A tryptophan in a short loop, with a glycine beside it and β-strands on either side, is the landmark of this site. It belongs to Rpo8, an RNA polymerase subunit from a Desulfurococcaceae archaeon, and the binder was a small protein of 94 residues. Around the tryptophan lie a tyrosine, a methionine and other nonpolar side chains, and farther out are patches of both charges.

Target sequence (Rpo8): MSVLQVELREGLLRDECTVTNIRKSLIPGIVIVSLDCQGSKVEFDVLKELLVVSEGGKTEYTLSREKPEYDEKKDFVAWGYVISKKNVEATPPKQKLIVSLWGYMVMIESSENINICFNLMDKVYFKLKHS

Starting binder sequence: REEIREELRKMIAIIFSLIENGQYEAAREKLKEMKKFLEEHAKSEKAKKLANKFVDKMEKALEEYARNGSIESFRVADFFFGVIIQFLFQERPF

A model of the two together, with the target as the first chain:
């Protein structure tokens, strides 16, 4: 049986996802992107002009302490701090991480043990691969 | 000037983390510290007034988030932080 594999360890969280929704934020010029990563969901803000994915497309996000390799012309990369690290009561139990990208945010909720990847106030990079 | 921007980013990240962990009194103390920091670095009374206005809007949004857990309220708070950085330092958050 083949299952999409999340890669997670200290300082790294990477997953392959499908873009399920792109919607307008209450803030002009900003869109909110939702990803489904089979066992986790990601939601993040981005300036519309910096959007590198489309609904229904496949993508890969990376959250890492080290600056990732990326295509400067096509990928989206930003950095920020981990501001939330919580357990979520659910069936099955879930964990939630939030990263602030200086006016934009990334929220990751997963049934995987993503809380081992980072500590509060870690400086991290968020990369979204172009599709 | 990059040192001032980085210190402000750290203050904001600390405030957000404190709110997220339910430490509302500590967050309020840090907001006061941030206001003083911005006042110290404002170049005019107009800049000081606008910075305080944006901090007040950020505080209101964080209080809303603390009350209801709405991620949209948190996004609004984070947005006003971005405005503060862009207005005071002529810099995009990315």
């Amino acid at each position: 049986m083949s299952v999409l594999q999340v890669e997670l360890r200290e300082g790294l969280l990477r997953d392959e996802c499908t873009v399920t929704n792109i919607r307008k934020s209450l803030i002009p010029g900003i869109v909110i992107v939702s990803l489904d990563c089979q066992g986790s969901k990601v939601e993040f803000d981005v300036l519309k002009e910096l959007l590198v994915v489309s609904e229904g497309g496949k993508t890969e996000y990376t959250l890492s302490r080290e600056k990732p390799e990326y295509d400067e012309k096509k990928d989206f990369v930003a950095w920020g701090y981990v501001i939330s690290k919580k357990n979520v009561e659910a069936t099955p139990p879930k964990q939630k991480l939030i990263v602030s990208l200086w006016g934009y945010m990334v929220m990751i909720e997963s049934s995987e043990n993503i809380n081992i990847c980072f500590n509060l106030m870690d400086k991290v990079y968020f990369k979204l691969k172009h599709s | 000037r990059e040192e001032i921007r980085e210190e402000l980013r750290k203050m904001i990240a600390i405030i957000f983390s404190l709110i997220e962990n339910g430490q509302y009194e500590a967050a309020r103390e840090k907001l006061k510290e941030m206001k003083k920091f911005l006042e110290e670095h404002a170049k005019s009374e107009k800049a000081k007034k606008l910075a305080n206005k944006f901090v007040d809007k950020m505080e209101k949004a964080l209080e809303e988030y603390a009350r209801n857990g709405s991620i949209e309220s948190f996004r609004v708070a984070d947005f006003f932080f971005g405005v503060i950085i862009q207005f005071l330092f002529q810099e995009r958050p990315f």

Everything that follows, structures and outcomes alike, was computed by a prediction model, and nothing was measured.

In the starting model, the binder used helix 1, helix 4 and its C-terminal loop. Binder Arg9 lay against target Trp79 and Trp102, binder Asp78 hydrogen-bonded to target Ser100 and to the backbone of Gly103 and Tyr104, and binder Arg75 paired with target Glu43 and Asp45.

The first mutant carried four substitutions: Ala13 to Trp, Asn21 to Ile, Ile71 to Tyr and Asp78 to Asn. Together they were predicted to bind worse, so the start remained the best design so far. Ala13 had touched target Tyr81 and Met121, Ile71 had met Met105 and Met107, and Asn21 had sat at the edge near Leu120. Asn78 would lack the negative charge of Asp78, but the mutant had no reliable modelled pose, so the contacts cannot say which change mattered.

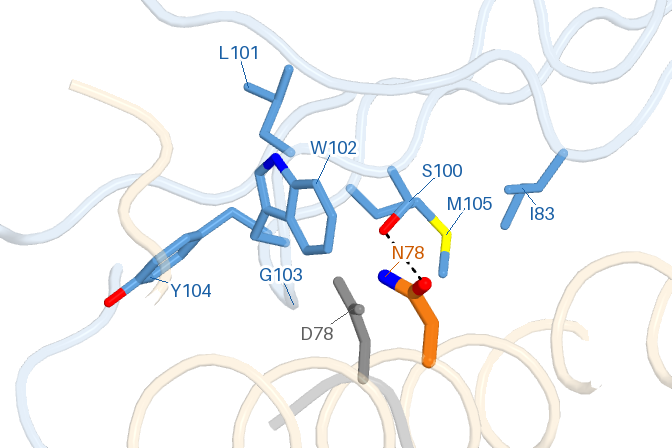
Asp78 to Asn, old side chain gray and new one orange, near target residues Ser100, Gly103 and Tyr104 in blue. Each close-up shows one of several predicted models, with close polar atoms joined by dashes; the text counts only contacts that most of the models share.

The next mutant had a single substitution, Arg9 to Phe, in helix 1. It was computed to be strongly favorable and became the best design so far. Phe9 kept the contact with target Trp102, gave up Trp79, and reached Tyr81 and Met121. Nearby, binder Arg5 now touched Trp79 and Tyr81 and hydrogen-bonded to Tyr81, while Glu6 lost its own hydrogen bond there. A likely reason is that a flat, nonpolar ring suits this aromatic and sulfur-containing surface better than a charged chain.

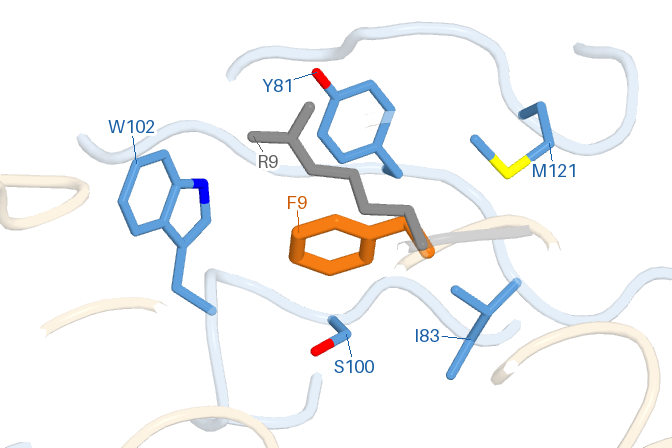
Arg9 to Phe, with the old binder laid onto the new pose, near target Tyr81, Trp102 and Met121.

Position 9 was then changed again, from Phe9 to Ala. Predicted affinity fell sharply, and Phe9 was kept. Ala9 still touched target Tyr81 and Trp102 but no longer reached Met121. Arg5 also lost its contacts with Tyr81, and binder Gln86 lost Trp102. The small methyl side chain probably left too little nonpolar surface to fill the space.

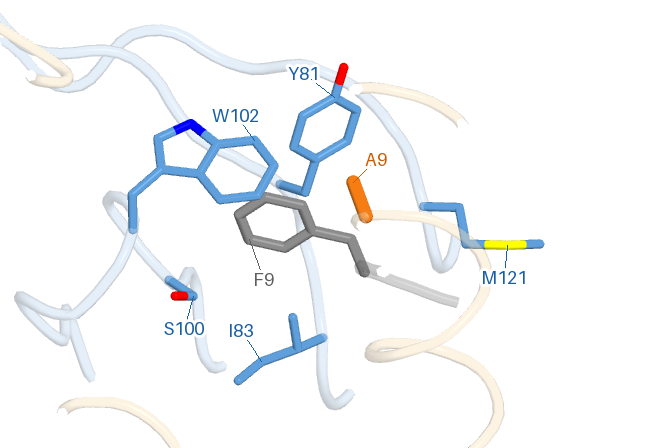
Phe9 to Ala, near target Tyr81, Trp102 and Met121.

Four substitutions came together in the next mutant: Glu6 to Asp, Glu20 to Ala, Asp78 to Asn and Phe94 to Lys. The group was predicted to be severely damaging, and the best design so far stood. Before the change, Glu6 touched target Tyr81, Glu20 formed a salt bridge with Lys86, Asp78 hydrogen-bonded to Ser100, and Phe94 lay among Leu47, Leu50, Ala78 and Tyr104. Placing a charged lysine in that largely nonpolar pocket may have hurt, but without a dependable pose the blame cannot be divided.

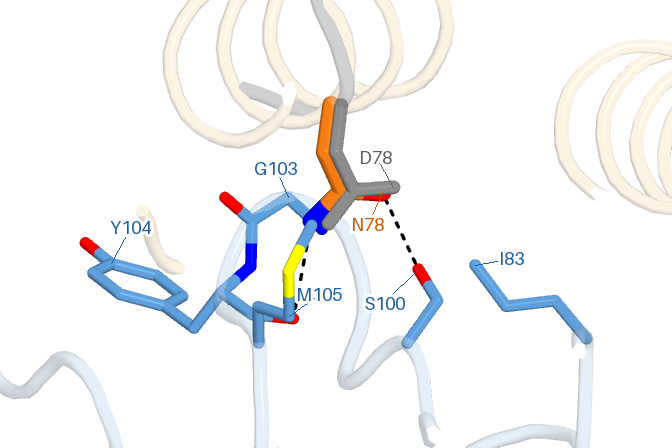
Asp78 to Asn, near target Ser100, Gly103 and Met105.

Another mutant combined Glu20 to Arg, Phe74 to Tyr, Asp78 to Phe and Phe79 to Leu. It was expected to bind far worse, and none of the four was carried forward. Glu20 had paired with target Lys86, where an arginine would bring like charge. Phe74 had only grazed Met105, Asp78 had bonded to Ser100, and Phe79 had rested on Ile27 and Ile30. The charge reversal is a plausible part of the harm, though the model gave no trustworthy pose to test it.

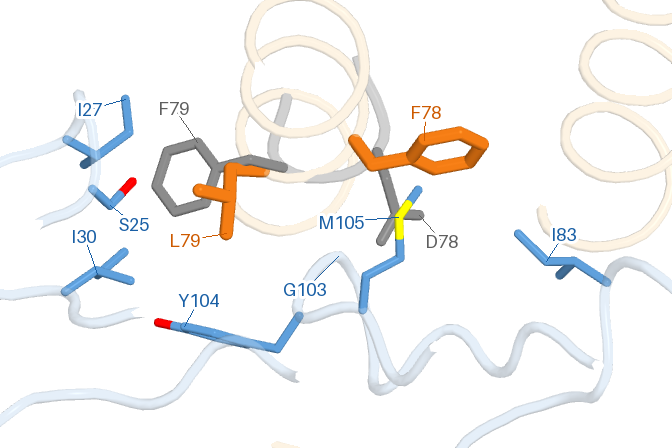
Phe79 to Leu and Asp78 to Phe, near target Ile27, Ile30, Gly103 and Met105.

Gly82 to Ala, in helix 4, came alone. This one added methyl group was computed to be highly unfavorable, and Gly82 stayed. Both residues made only slight contact with target Trp102 and Gly103. Elsewhere, Arg5 lost Trp79 and Tyr81, while Ala13 gained Met121 and Glu20 gained a backbone hydrogen bond to Lys86. There may be little room for extra bulk at position 82, but the contacts only partly explain so large a drop.

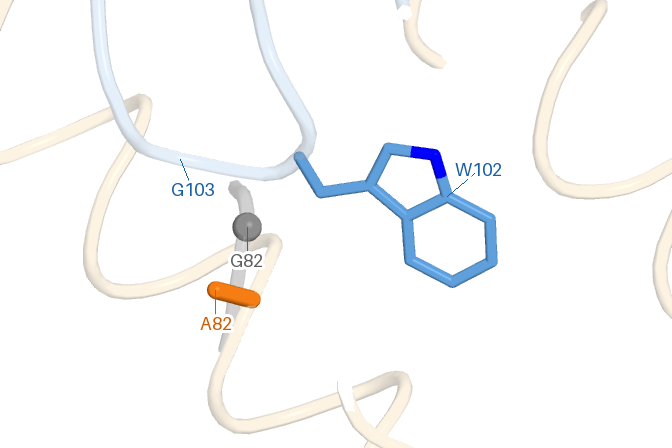
Gly82 to Ala, near target Trp102 and Gly103.

Next came Arg5 to Ile, Lys10 to Trp, Ala13 to Leu and Gln86 to Ala. The set was predicted to be damaging, so the best design so far did not change. Ile5 kept target Trp102 but lost Trp79, Tyr81 and the hydrogen bond to Tyr81. Ala86 lost Gln86's contact and hydrogen bond with Trp102. Trp10 still touched Met121, and Leu13 added Leu120 and Met121 to Ile83. The lost polar contacts may have outweighed the added nonpolar ones, with no single substitution to blame.

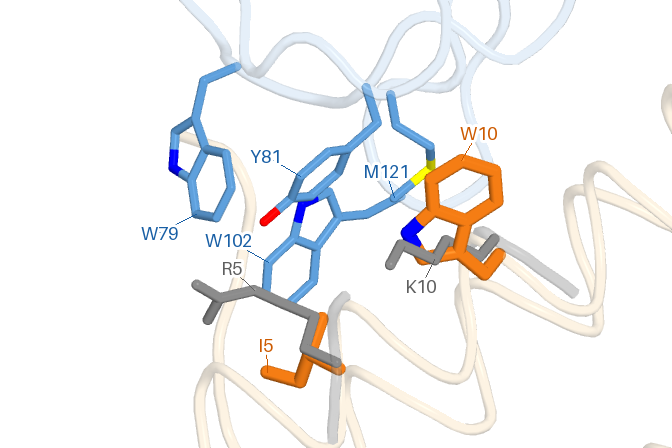
Arg5 to Ile and Lys10 to Trp, near target Trp79, Tyr81, Trp102 and Met121.

Helix 1 alone was altered in the following mutant: Arg5 to Lys, Glu6 to Leu, Ala13 to Val and Phe16 to Trp. Predicted affinity dropped a long way, and the earlier residues were retained. Lys5 kept only target Trp102, so positive charge alone did not reproduce Arg5's contacts. Leu6 left Tyr81 and only skimmed Met121, Val13 exchanged Ile83 for Leu120 and Met121, and Trp16 stayed on Ile83. The unchanged Glu20 lost its salt bridge with Lys86. Lost polar contacts again seem a likely factor, shared among the four.

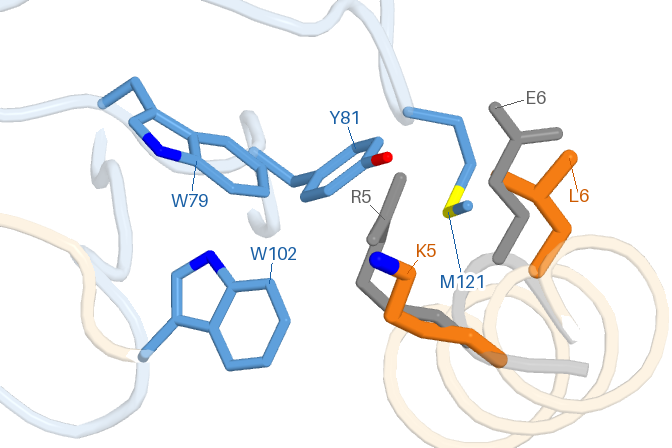
Arg5 to Lys and Glu6 to Leu, near target Trp79, Tyr81, Trp102 and Met121.

Lys10 to Phe, Glu20 to Gln, Asp78 to Thr and Pro93 to Met were then tried together. This mutant, too, was predicted to bind much worse and was set aside. Lys10 had touched target Met121, Glu20 had paired with Lys86, Asp78 had bonded to Ser100, and Pro93 had made a backbone hydrogen bond with Trp79 while touching Leu101 and Trp102. Two negative charges disappeared, which may have mattered, but no pose was clear enough to confirm it.

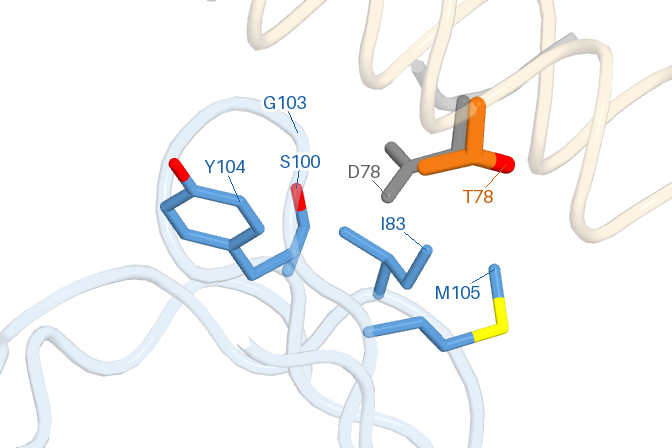
Asp78 to Thr, near target Ser100, Gly103 and Met105.

Arg75 to Asn tested helix 4 with a single substitution. It was expected to hurt badly, and Arg75 was kept. The arginine had formed salt bridges with target Glu43 and Asp45 and touched Ile32 and Met107, despite like charge from Arg23 nearby. Asn75 touched only Asp45. Losing a positive charge beside two acids is the simplest explanation.

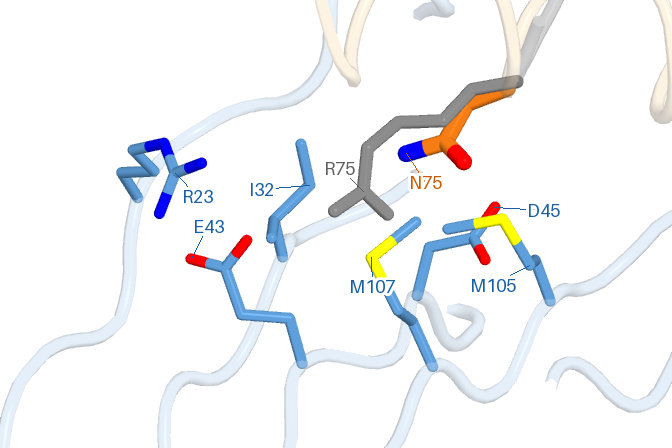
Arg75 to Asn, near target Arg23, Glu43, Asp45 and Met107.

The next four substitutions were Phe16 to Ile, Glu20 to Asp, Ala61 to Ser and Ser73 to Tyr. As a group they were predicted to be advantageous, and all four entered the new best design so far. Ile16 kept target Ile83, and Asp20 kept the salt bridge with Lys86. Positions 61 and 73 made no lasting target contact before or after. Ile71 gained Met105 and Phe74 gained Ile98. The gain belongs to the group, and these contacts do not show which member produced it.

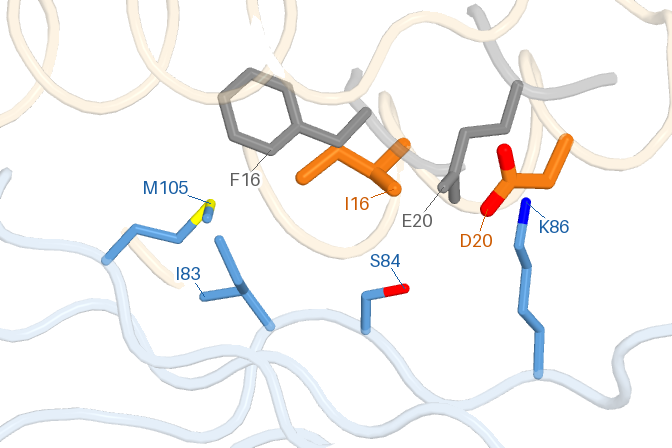
Phe16 to Ile and Glu20 to Asp, near target Ile83, Ser84 and Lys86.

On that background came Lys10 to Ile, Asp20 to Thr, Phe74 to Tyr and Phe94 to Tyr. The combination was computed to be very unfavorable, and the best design so far was unchanged. Thr20 lost the salt bridge with target Lys86. Tyr74 kept Met105 but lost Ile83 and Ile98, and Tyr94 kept Leu50 and Ala78 but lost Leu47 and Tyr104. Ile10 still touched Met121. The added hydroxyls may suit these nonpolar surroundings poorly, though the lost charge pair is an equally reasonable suspect.

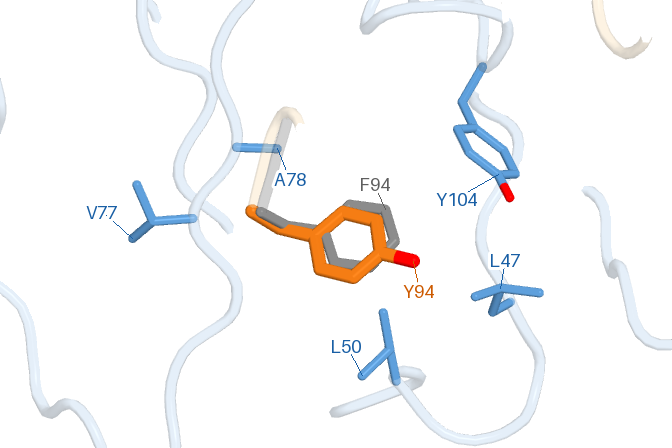
Phe94 to Tyr, near target Leu47, Leu50, Ala78 and Tyr104.

Glu6 to Tyr, Arg75 to His, Ile85 to Tyr and Gln86 to Ile made up the following mutant. Predicted affinity fell steeply, and none was adopted. His75 hydrogen-bonded to target Asp45 and added Phe44, but the salt bridges with Glu43 and Asp45 were gone. Ile86 lost Trp102 altogether. Tyr6 held Tyr81 and gained Met121, and Tyr85 stayed on Trp102. Weaker charge pairing at position 75 is a likely contributor, not a proven sole cause.

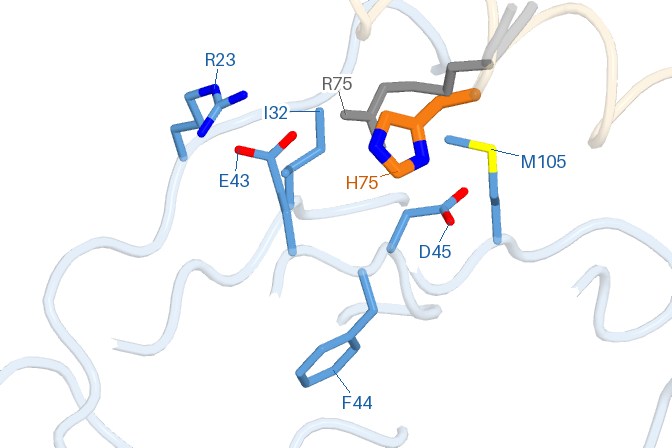
Arg75 to His, near target Glu43, Phe44 and Asp45.

Lys10 to Leu was tested by itself. It was predicted to be tolerated, with essentially no change, and Lys10 was kept. Both side chains touched target Met121, so the lysine's charge appears to matter little here.

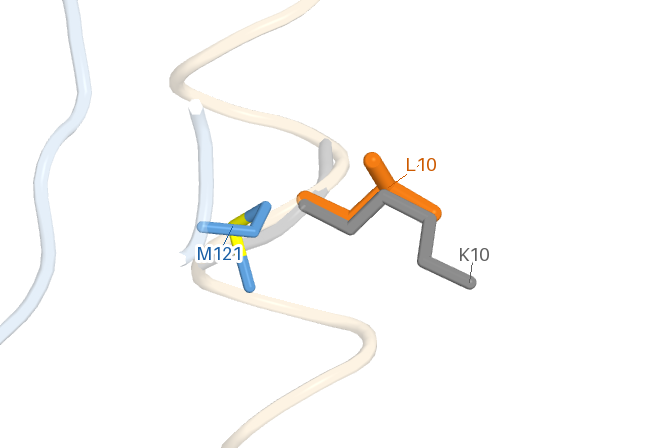
Lys10 to Leu, near target Met121.

Arg5 to Val was also a single substitution. It was expected to bind worse, and Arg5 remained. Val5 kept target Trp102 but lost Trp79, Tyr81 and the hydrogen bond to Tyr81. A short, nonpolar side chain probably cannot replace both the reach and the polarity of arginine.

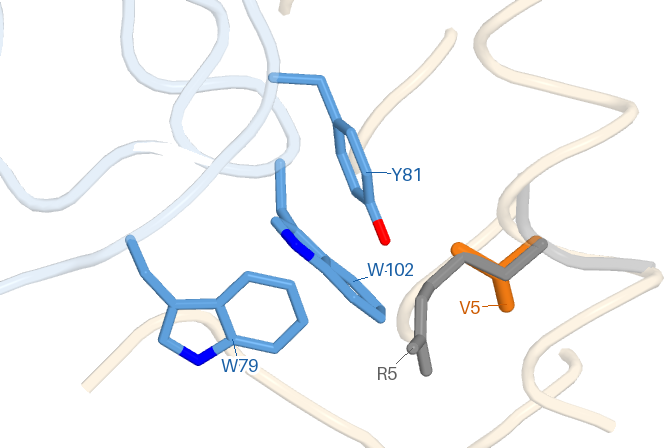
Arg5 to Val, near target Trp79, Tyr81 and Trp102.

Glu91 to Ala, in the C-terminal loop, followed. The predicted effect was neutral, and Glu91 was retained. Either residue touched target Trp102, which suggests that the acid's charge and length add little.

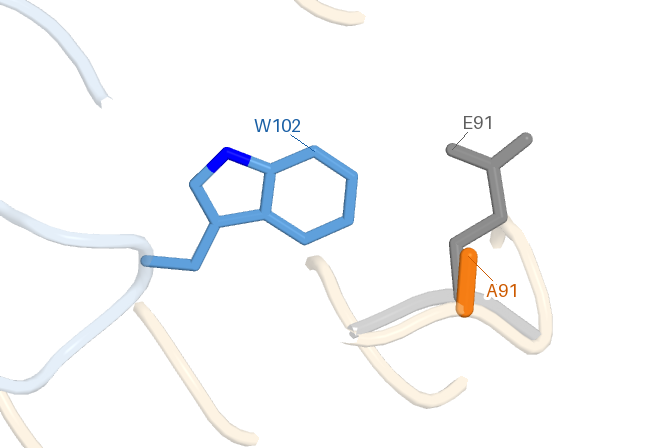
Glu91 to Ala, near target Trp102.

The overall best was therefore the starting binder with Arg9 to Phe, Phe16 to Ile, Glu20 to Asp, Ala61 to Ser and Ser73 to Tyr. It was predicted to bind far better than the start.

Final binder sequence: REEIREELFKMIAIIISLIDNGQYEAAREKLKEMKKFLEEHAKSEKAKKLANKFVDKMEKSLEEYARNGSIEYFRVADFFFGVIIQFLFQERPF

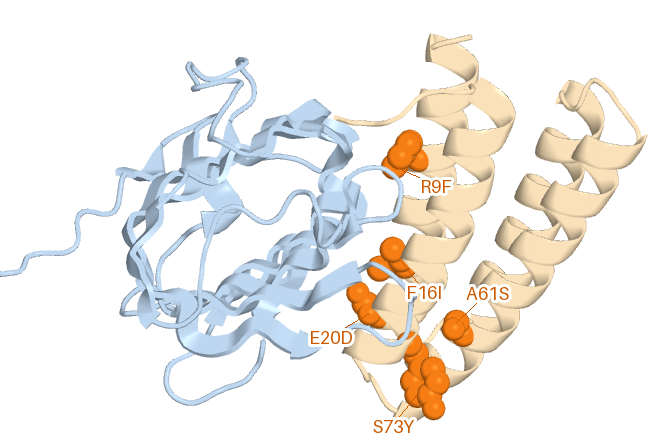
The whole final complex, target pale blue and binder pale orange, with side chains that differ from the start shown as orange spheres.

What does this target want from a binder? The predictions favor an aromatic side chain at binder position 9, against target Tyr81, Trp102 and Met121; both arginine and alanine were much poorer there. They favor arginine at position 5, beside Trp79 and Tyr81, and arginine at position 75, facing the acids Glu43 and Asp45. Glycine is preferred at position 82, where even one methyl group was costly.

Other lessons are less certain, because the substitutions came in groups. An acid at position 20 suits Lys86, and either Glu or Asp can pair with it. Asp78, beside Ser100, is best kept, as is Phe94 in its nonpolar pocket. Gln86 seems worth keeping for its contacts with Trp102. Positions 10 and 91 offer more freedom, since Leu and Ala, respectively, were tolerated. The predictions advise against removing the charges that face Glu43, Asp45 and Lys86, trimming the ring at position 9, or adding bulk at position 82.